Scientist: Which surface does this nanobody cover on its target, a Nudix hydrolase domain-containing protein from Actinomycetes?

Colleague: Mainly a strand and a helix, which meet the binder's CDR2 and nearby framework. All structures and outcomes here are computed, not measured.

Scientist: The target sequence is MPDVVAAVLLAGDRVALFKRSRLVTGDAGRWHCVTGYLPAGADPLDHARVELVEETGLGGDDVVLARRGDRLVRLCPRGATWQVFPFLFRTARDALELNWEHDEYRWVRPADIDELDIVPWLWDVLSAVGRPGLLLDGA

The starting nanobody is QVQLQESGGGLVQPGGSLRLSCAASGTISSLKGMGWYRQAPGKERELVASIYELDFLTYAESVEGRFTISRDNVKNTLYLQMNSLKPEDTAMYYCRDEKSGSWGQGTQVTVSS

Co-folded model of the target and the binder:
């Protein structure tokens, strides 16, 4: 069962969302946060930082861990389960360098996220790492 | 707009069970799904479980294996079966339509010996 890290990148009151490339399998063309498979034996936080460098160009000095979200357990229709390790990072840098996995990025306020065609479980990640006033402020 | 009304809360002893219902009116988004959230006094509202189209499910670690989310699309009703309840599960439980961001009024669950 592949575990997944999910890294939400926050600058001020905006989160970075990334349009998945038409070259990826699953949810192509939909918007999501940075995600990647967790290699066996790897530390989830360390790997989330690896994925941030690879997918955004932001390294250790560019981001600060703001919150480690509670682990999520996801179930798909064919009975497979996997875990998601969600993290929130803050950055002062809003210029990102995308790799082949994403066609574009946007910095969006949480209230504007529902205007995008998002990966459906992005809401679960945002809920796990968000403060109610920032990411779930519709409550 | 979606309107949501929760029911089924109550007082139970540790180890007990409850089934929450959330009646929805209006159009439910097939892309964003629906979820159950909870808020204990003095704490932030947190995700409990969500269900998306094609039966993709998400559970918070703290409830996985004990709670089951489901829905009846004919009745437009979301359910949360809560088994093996613990005092830590005491909270106001809310359902949410993820697309519209609409919340129900909440239903109180209290687990106390």
């Amino acid at each position: 069962m592949p575990d997944v890290v999910a890294a939400v990148l926050l600058a001020g009151d905006r989160v970075a969302l990334f349009k998945r490339s038409r070259l990826v399998t699953g949810d192509a063309g939909r918007w999501h946060c940075v995600t990647g498979y967790l290699p066996a034996g790897a530390d989830p936080l360390d790997h989330a930082r690896v994925e941030l460098v690879e997918e955004t160009g932001l390294g250790g000095d560019d981001v600060v861990l703001a919150r480690r979200g509670d682990r999520l357990v996801r179930l798909c229709p064919r009975g497979a389960t996997w875990q998601v390790f969600p993290f929130l990072f803050r950055t002062a840098r809003d210029a990102l360098e995308l790799n082949w996995e994403h066609d574009e990025y946007r910095w969006v306020r949480p209230a504007d996220i529902d205007e995008l065609d998002i990966v459906p479980w992005l809401w679960d990640v945002l809920s796990a790492v968000g403060r109610p006033g920032l990411l779930l402020d519709g409550a | 707009q979606v309107q949501l009304q929760e029911s089924g809360g109550g007082l139970v002893q540790p180890g007990g069970s409850l089934r929450l219902s959330c009646a929805a009116s209006g159009t439910i988004s097939s892309l964003k799904g629906m979820g159950w959230y909870r808020q204990a006094p003095g704490k932030e509202r947190e995700l409990v479980a969500s269900i998306y189209e094609l039966d993709f499910l998400t559970y918070a670690e703290s409830v996985e294996g004990r709670f089951t989310i489901s829905r009846d699309n004919v009745k437009n009703t979301l359910y949360l079966q809560m088994n093996s309840l613990k005092p830590e599960d005491t909270a106001m439980y809310y359902c949410r339509d993820e697309k519209s961001g609409s919340w129900g009024q909440g239903t109180q669950v209290t687990v106390s010996s």

Colleague: Numbering runs sequentially along each chain, without an antibody scheme. The target's strand includes Leu72 to Cys76, and its helix includes Pro120, Trp121, Asp124 and Ser127.

Scientist: Is the F56M variant predicted to bind more tightly than the starting design?

Colleague: Yes, more tightly. In CDR2, Phe56 packs against the target's Cys76, Pro77 and Trp82, while methionine keeps only Cys76 and Trp82. A flexible chain may fit there more comfortably than a rigid ring. This becomes the running best.

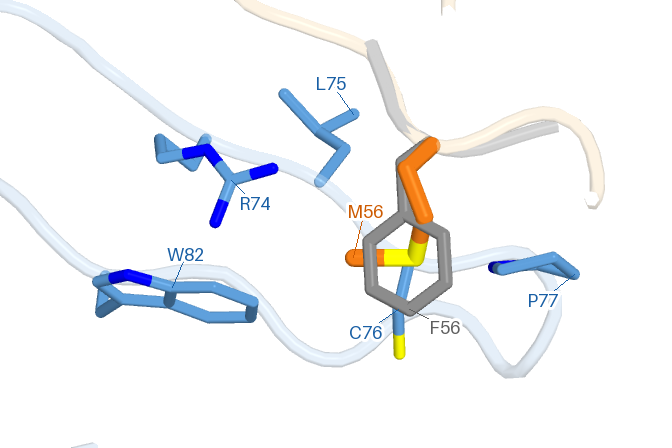
F56M near the target's Cys76, Pro77 and Trp82, with the old side chain gray, the new one orange and target residues blue. Throughout, dashed lines are the polar contacts of just the one model drawn; a bond that most other predictions lack is treated as absent in the text.

Scientist: What is the predicted verdict on D55G: help, hindrance or neither?

Colleague: A hindrance, so Asp55 stays. Either residue only grazes the target's Leu75 and Pro77, and the binder's Tyr37 even gains packing against target Ser127. The contacts don't explain the loss.

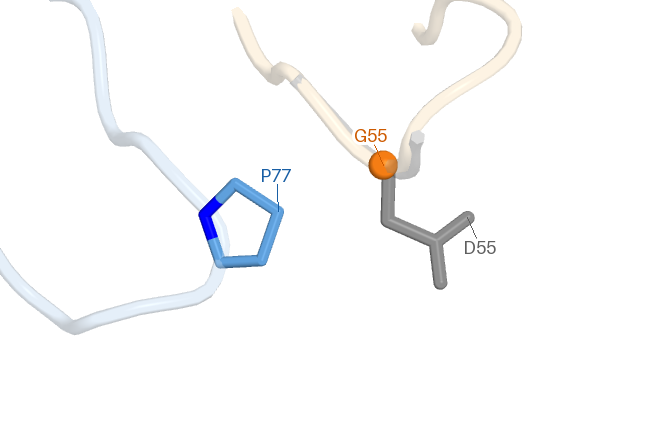
D55G beside the target's Pro77.

Scientist: Does E53R enhance predicted affinity over the running best?

Colleague: No, it is greatly diminished. Glu53 in CDR2 forms a salt bridge with the target's Arg30, whereas arginine finds no stable partner and may be repelled. Despite new contacts elsewhere, the binder's Tyr52 also loses hold of target Trp121 and Asp124.

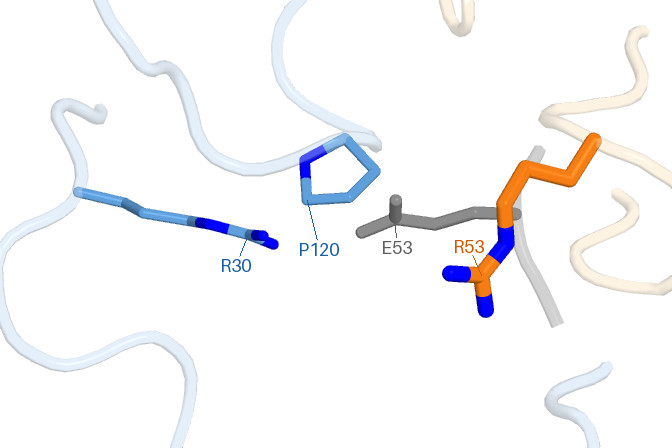
E53R with the target's Arg30 and Pro120.

Scientist: Is E53G/M56V/Y59I expected to bind more tightly?

Colleague: No, far less tightly, and the model cannot place it reliably. The changes remove the Glu53 salt bridge, shorten Met56 and replace Tyr59, which packs against the target's Leu75. Their shares of the loss can't be separated.

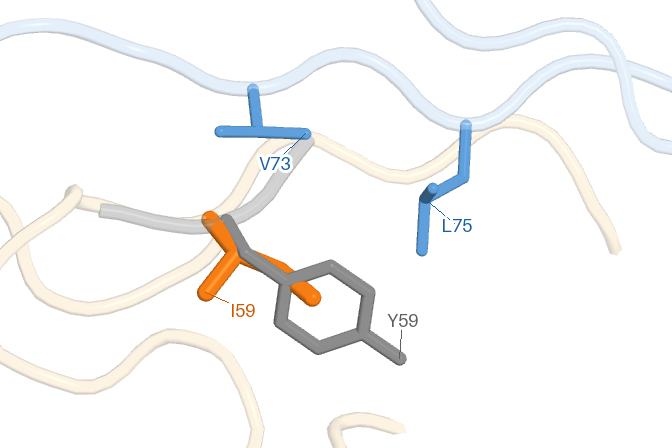
Y59I with the target's Val73 and Leu75.

Scientist: How do the predictions judge Y52D/D55Y/K99R?

Colleague: A large hindrance, again without a trustworthy pose. In the running best, Tyr52 lies against the target's Pro120, Trp121 and Asp124, and Lys99 in CDR3 hydrogen-bonds to the backbone of target Asp114. Putting an acid near Asp124 could be costly, but this round doesn't isolate that.

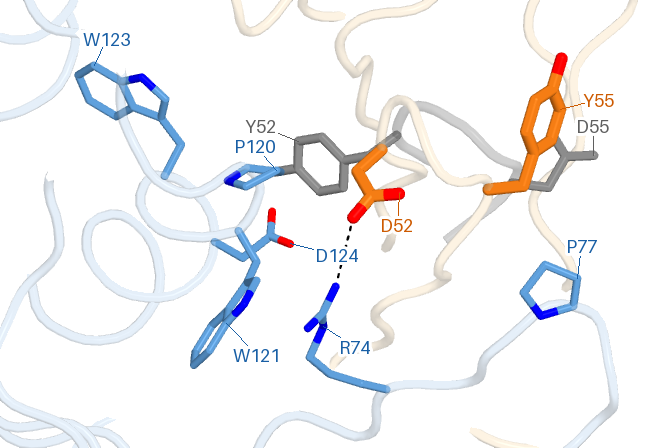
Y52D and D55Y with target residues including Pro77, Pro120, Trp121 and Asp124.

Scientist: Does L57M show enhanced computed affinity?

Colleague: Yes, enhanced, and it is carried forward. Both residues form a backbone hydrogen bond with the target's Leu75, but methionine also packs against it, while the binder's Tyr59 stops doing so. The longer chain may cover that leucine better.

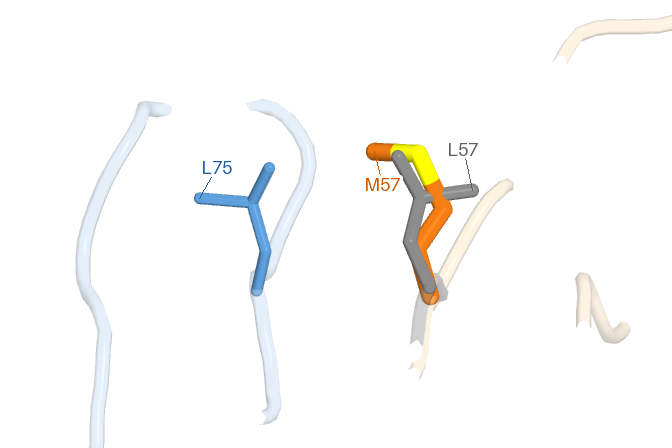
L57M beside the target's Leu75.

Scientist: Should Y52S/T58V/R96Q bind more tightly, by prediction?

Colleague: No, far less tightly, with no dependable placement. It removes the Tyr52 ring and the hydroxyl of Thr58, which hydrogen-bonds to the target's Arg74 and Asp124. Arg96 in CDR3 only brushes target Leu135, so I suspect the CDR2 changes.

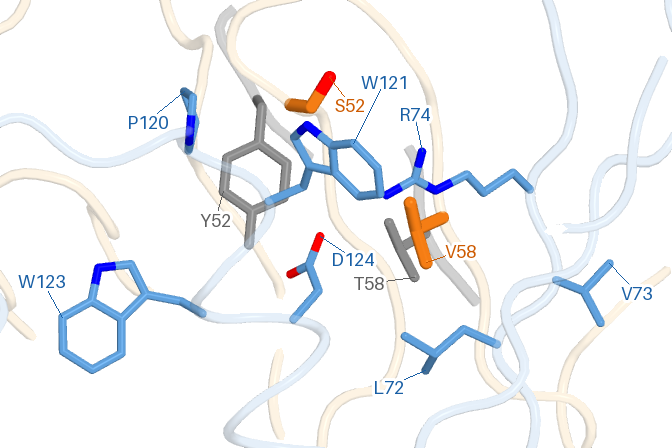
T58V and Y52S with target residues including Arg74, Pro120, Trp121 and Asp124.

Scientist: And T58V alone: a predicted help or hindrance?

Colleague: A hindrance. Valine is about threonine's size and still packs against the target's Leu72, Arg74 and Asp124, but both hydrogen bonds go. The binder's Met56 also trades target Trp82 for Arg74 and Trp121. Those charged partners apparently need the hydroxyl.

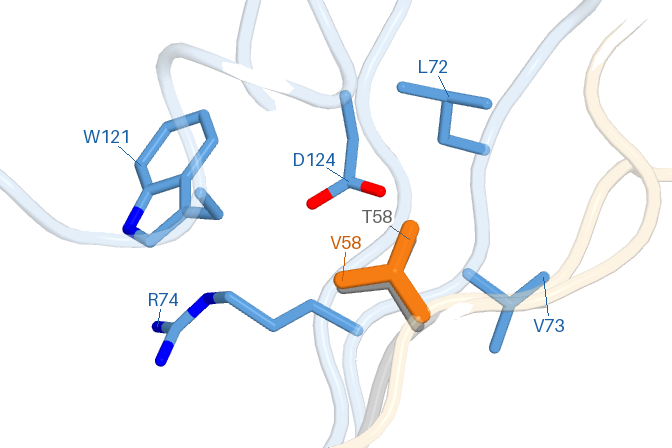
T58V with the target's Leu72, Arg74 and Asp124.

Scientist: Does Y52I enhance expected affinity?

Colleague: No, it is sharply diminished. Isoleucine keeps only the packing against the target's Pro120, losing Trp121 and Asp124, hydrogen bond included. The binder's Met56 leaves target Cys76 and Trp82, and Thr58 loses its bond to Arg74. Tyrosine's reach and hydroxyl seem to steady the surrounding interface.

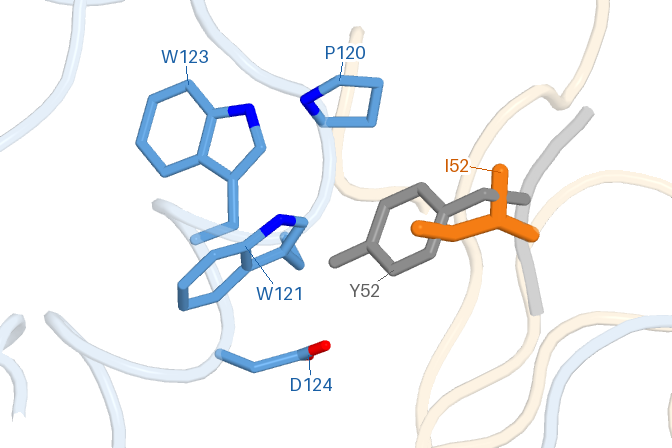
Y52I with the target's Pro120, Trp121, Trp123 and Asp124.

Scientist: Is T58Y modelled to bind more tightly?

Colleague: No, much less tightly, and its position on the target is uncertain. Tyrosine has a hydroxyl too, but at the end of a ring probably too large for threonine's place among the target's Leu72, Arg74 and Asp124.

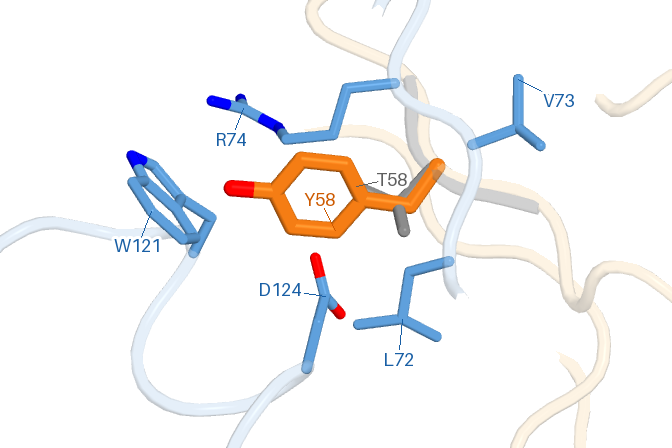
T58Y laid onto the earlier design's pose, with the target's Leu72, Arg74 and Asp124.

Scientist: What is the computed verdict on D55L/M56F/E98V?

Colleague: A major hindrance. Leu55 scarcely reaches the target, and Phe56 gains target Pro77 but loses Trp82. In CDR3, Val98 removes an acid near target Asp124 and packs against Trp123. That looks useful, but the binder's Tyr52 loses Trp121, and Thr58 its bond to Arg74. No single change can be blamed.

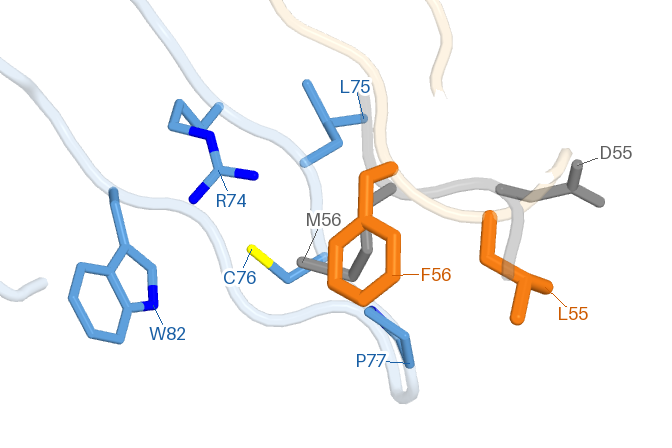
M56F and D55L with target residues including Cys76, Pro77 and Trp82.

Scientist: Does S50R show enhanced predicted affinity?

Colleague: No, greatly diminished. Ser50 in CDR2 hydrogen-bonds to the target's Asp124. Arginine makes a salt bridge there and bonds to the Pro120 backbone, yet the binder's Tyr52 loses its Asp124 bond and Trp121 packing, and Tyr37 its bond to Ser127. The bulky side chain probably displaces its neighbours.

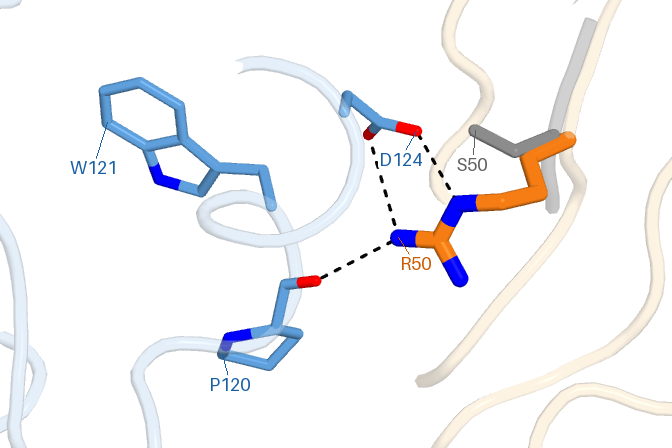
S50R with the target's Pro120, Trp121 and Asp124.

Scientist: Is L54D predicted to bind more tightly than the running best?

Colleague: Yes, more tightly, so it is kept. Leucine and aspartate both merely skim the target's Pro77, so the contacts offer no explanation. A polar residue may simply suit this edge of CDR2.

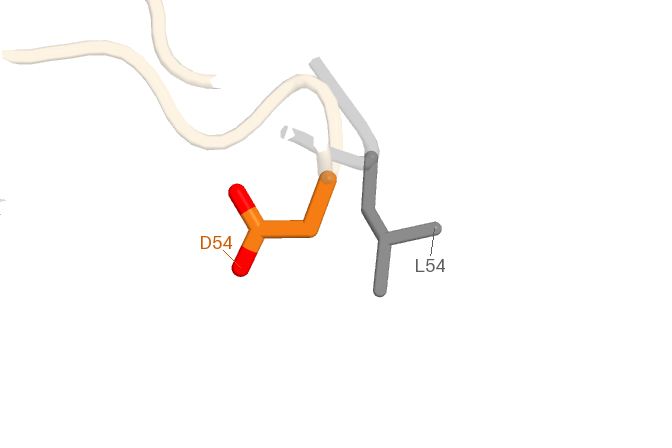
L54D, with no target residue close enough to be drawn.

Scientist: With Asp54 in place, is T58V a predicted help or hindrance?

Colleague: A hindrance, this time a large one. Valine again keeps the packing but forfeits the hydrogen bonds to the target's Arg74 and Asp124, and the binder's Met56 again loses Trp82. Gains elsewhere, such as Tyr59 returning to target Leu75, apparently don't compensate.

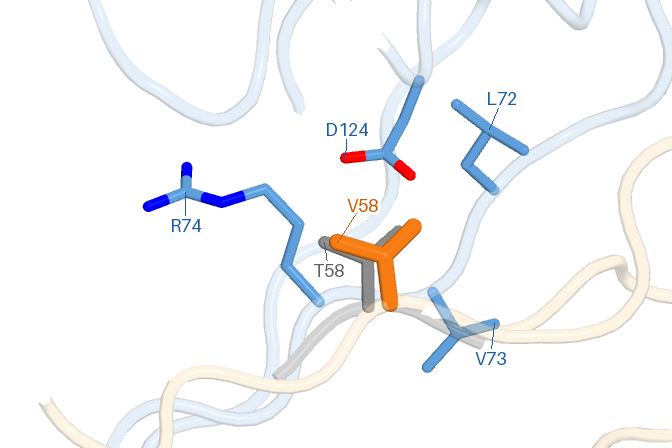
T58V with the target's Leu72, Val73, Arg74 and Asp124.

Scientist: Does G33N/D55G/E98Y enhance computed affinity?

Colleague: Yes, enhanced, and it becomes the running best. Asn33 in CDR1 adds a faint touch on the target's Pro120, while Gly55 loosens contact with Pro77. Tyr98 packs against target Trp123, as Glu98 does in this background, without the like charge near Asp124. The binder's Tyr52 also bonds to the Pro120 backbone, and Leu47 packs against Ser127. Charge relief is plausible, but credit belongs to the set, especially as D55G alone loses earlier.

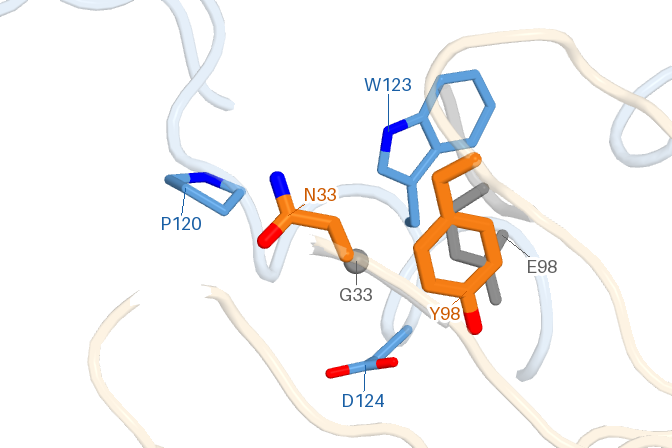
E98Y and G33N with the target's Pro120, Trp123 and Asp124.

Scientist: Which design is best overall?

Colleague: That one, carrying G33N/L54D/D55G/F56M/L57M/E98Y. It is predicted to bind far better than the start, with a confidently modelled interface.

Its sequence is QVQLQESGGGLVQPGGSLRLSCAASGTISSLKNMGWYRQAPGKERELVASIYEDGMMTYAESVEGRFTISRDNVKNTLYLQMNSLKPEDTAMYYCRDYKSGSWGQGTQVTVSS

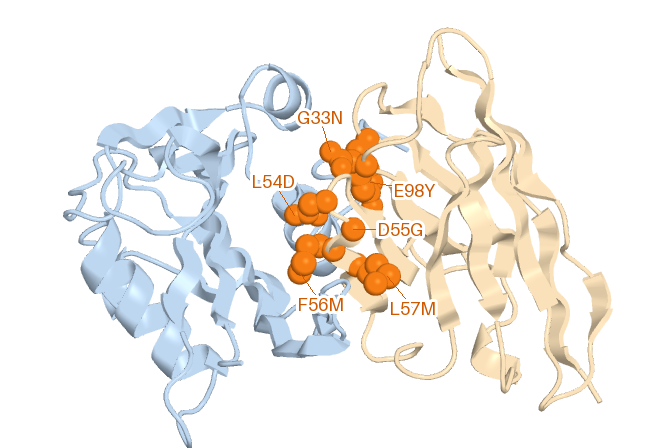
The final complex, with the target pale blue, the binder pale orange and side chains that differ from the start as orange spheres.

Scientist: So what does this target want from a binder?

Colleague: The predictions favor small hydroxyl side chains at binder positions 50 and 58 and tyrosine at 52, all hydrogen-bonding to the target's Asp124. Thr58 also holds Arg74, and Tyr52 covers Pro120 and Trp121.

Along the target's strand, they favor flexible, nonpolar methionines at 56 and 57, with binder residues 57, 59 and 61 pairing backbones with Leu75, Val73 and Arg71. Framework Glu44 and Glu61 form salt bridges with target Arg67 and Arg71, though neither is varied. Aspartate is preferred to leucine at binder position 54, and, less certainly, an uncharged ring at 98 suits target Trp123.

They disfavor arginine at binder positions 50 and 53, isoleucine at 52, and valine or tyrosine at 58. Above all, they argue against gaining a contact at the expense of the hydrogen bonds around the target's Asp124.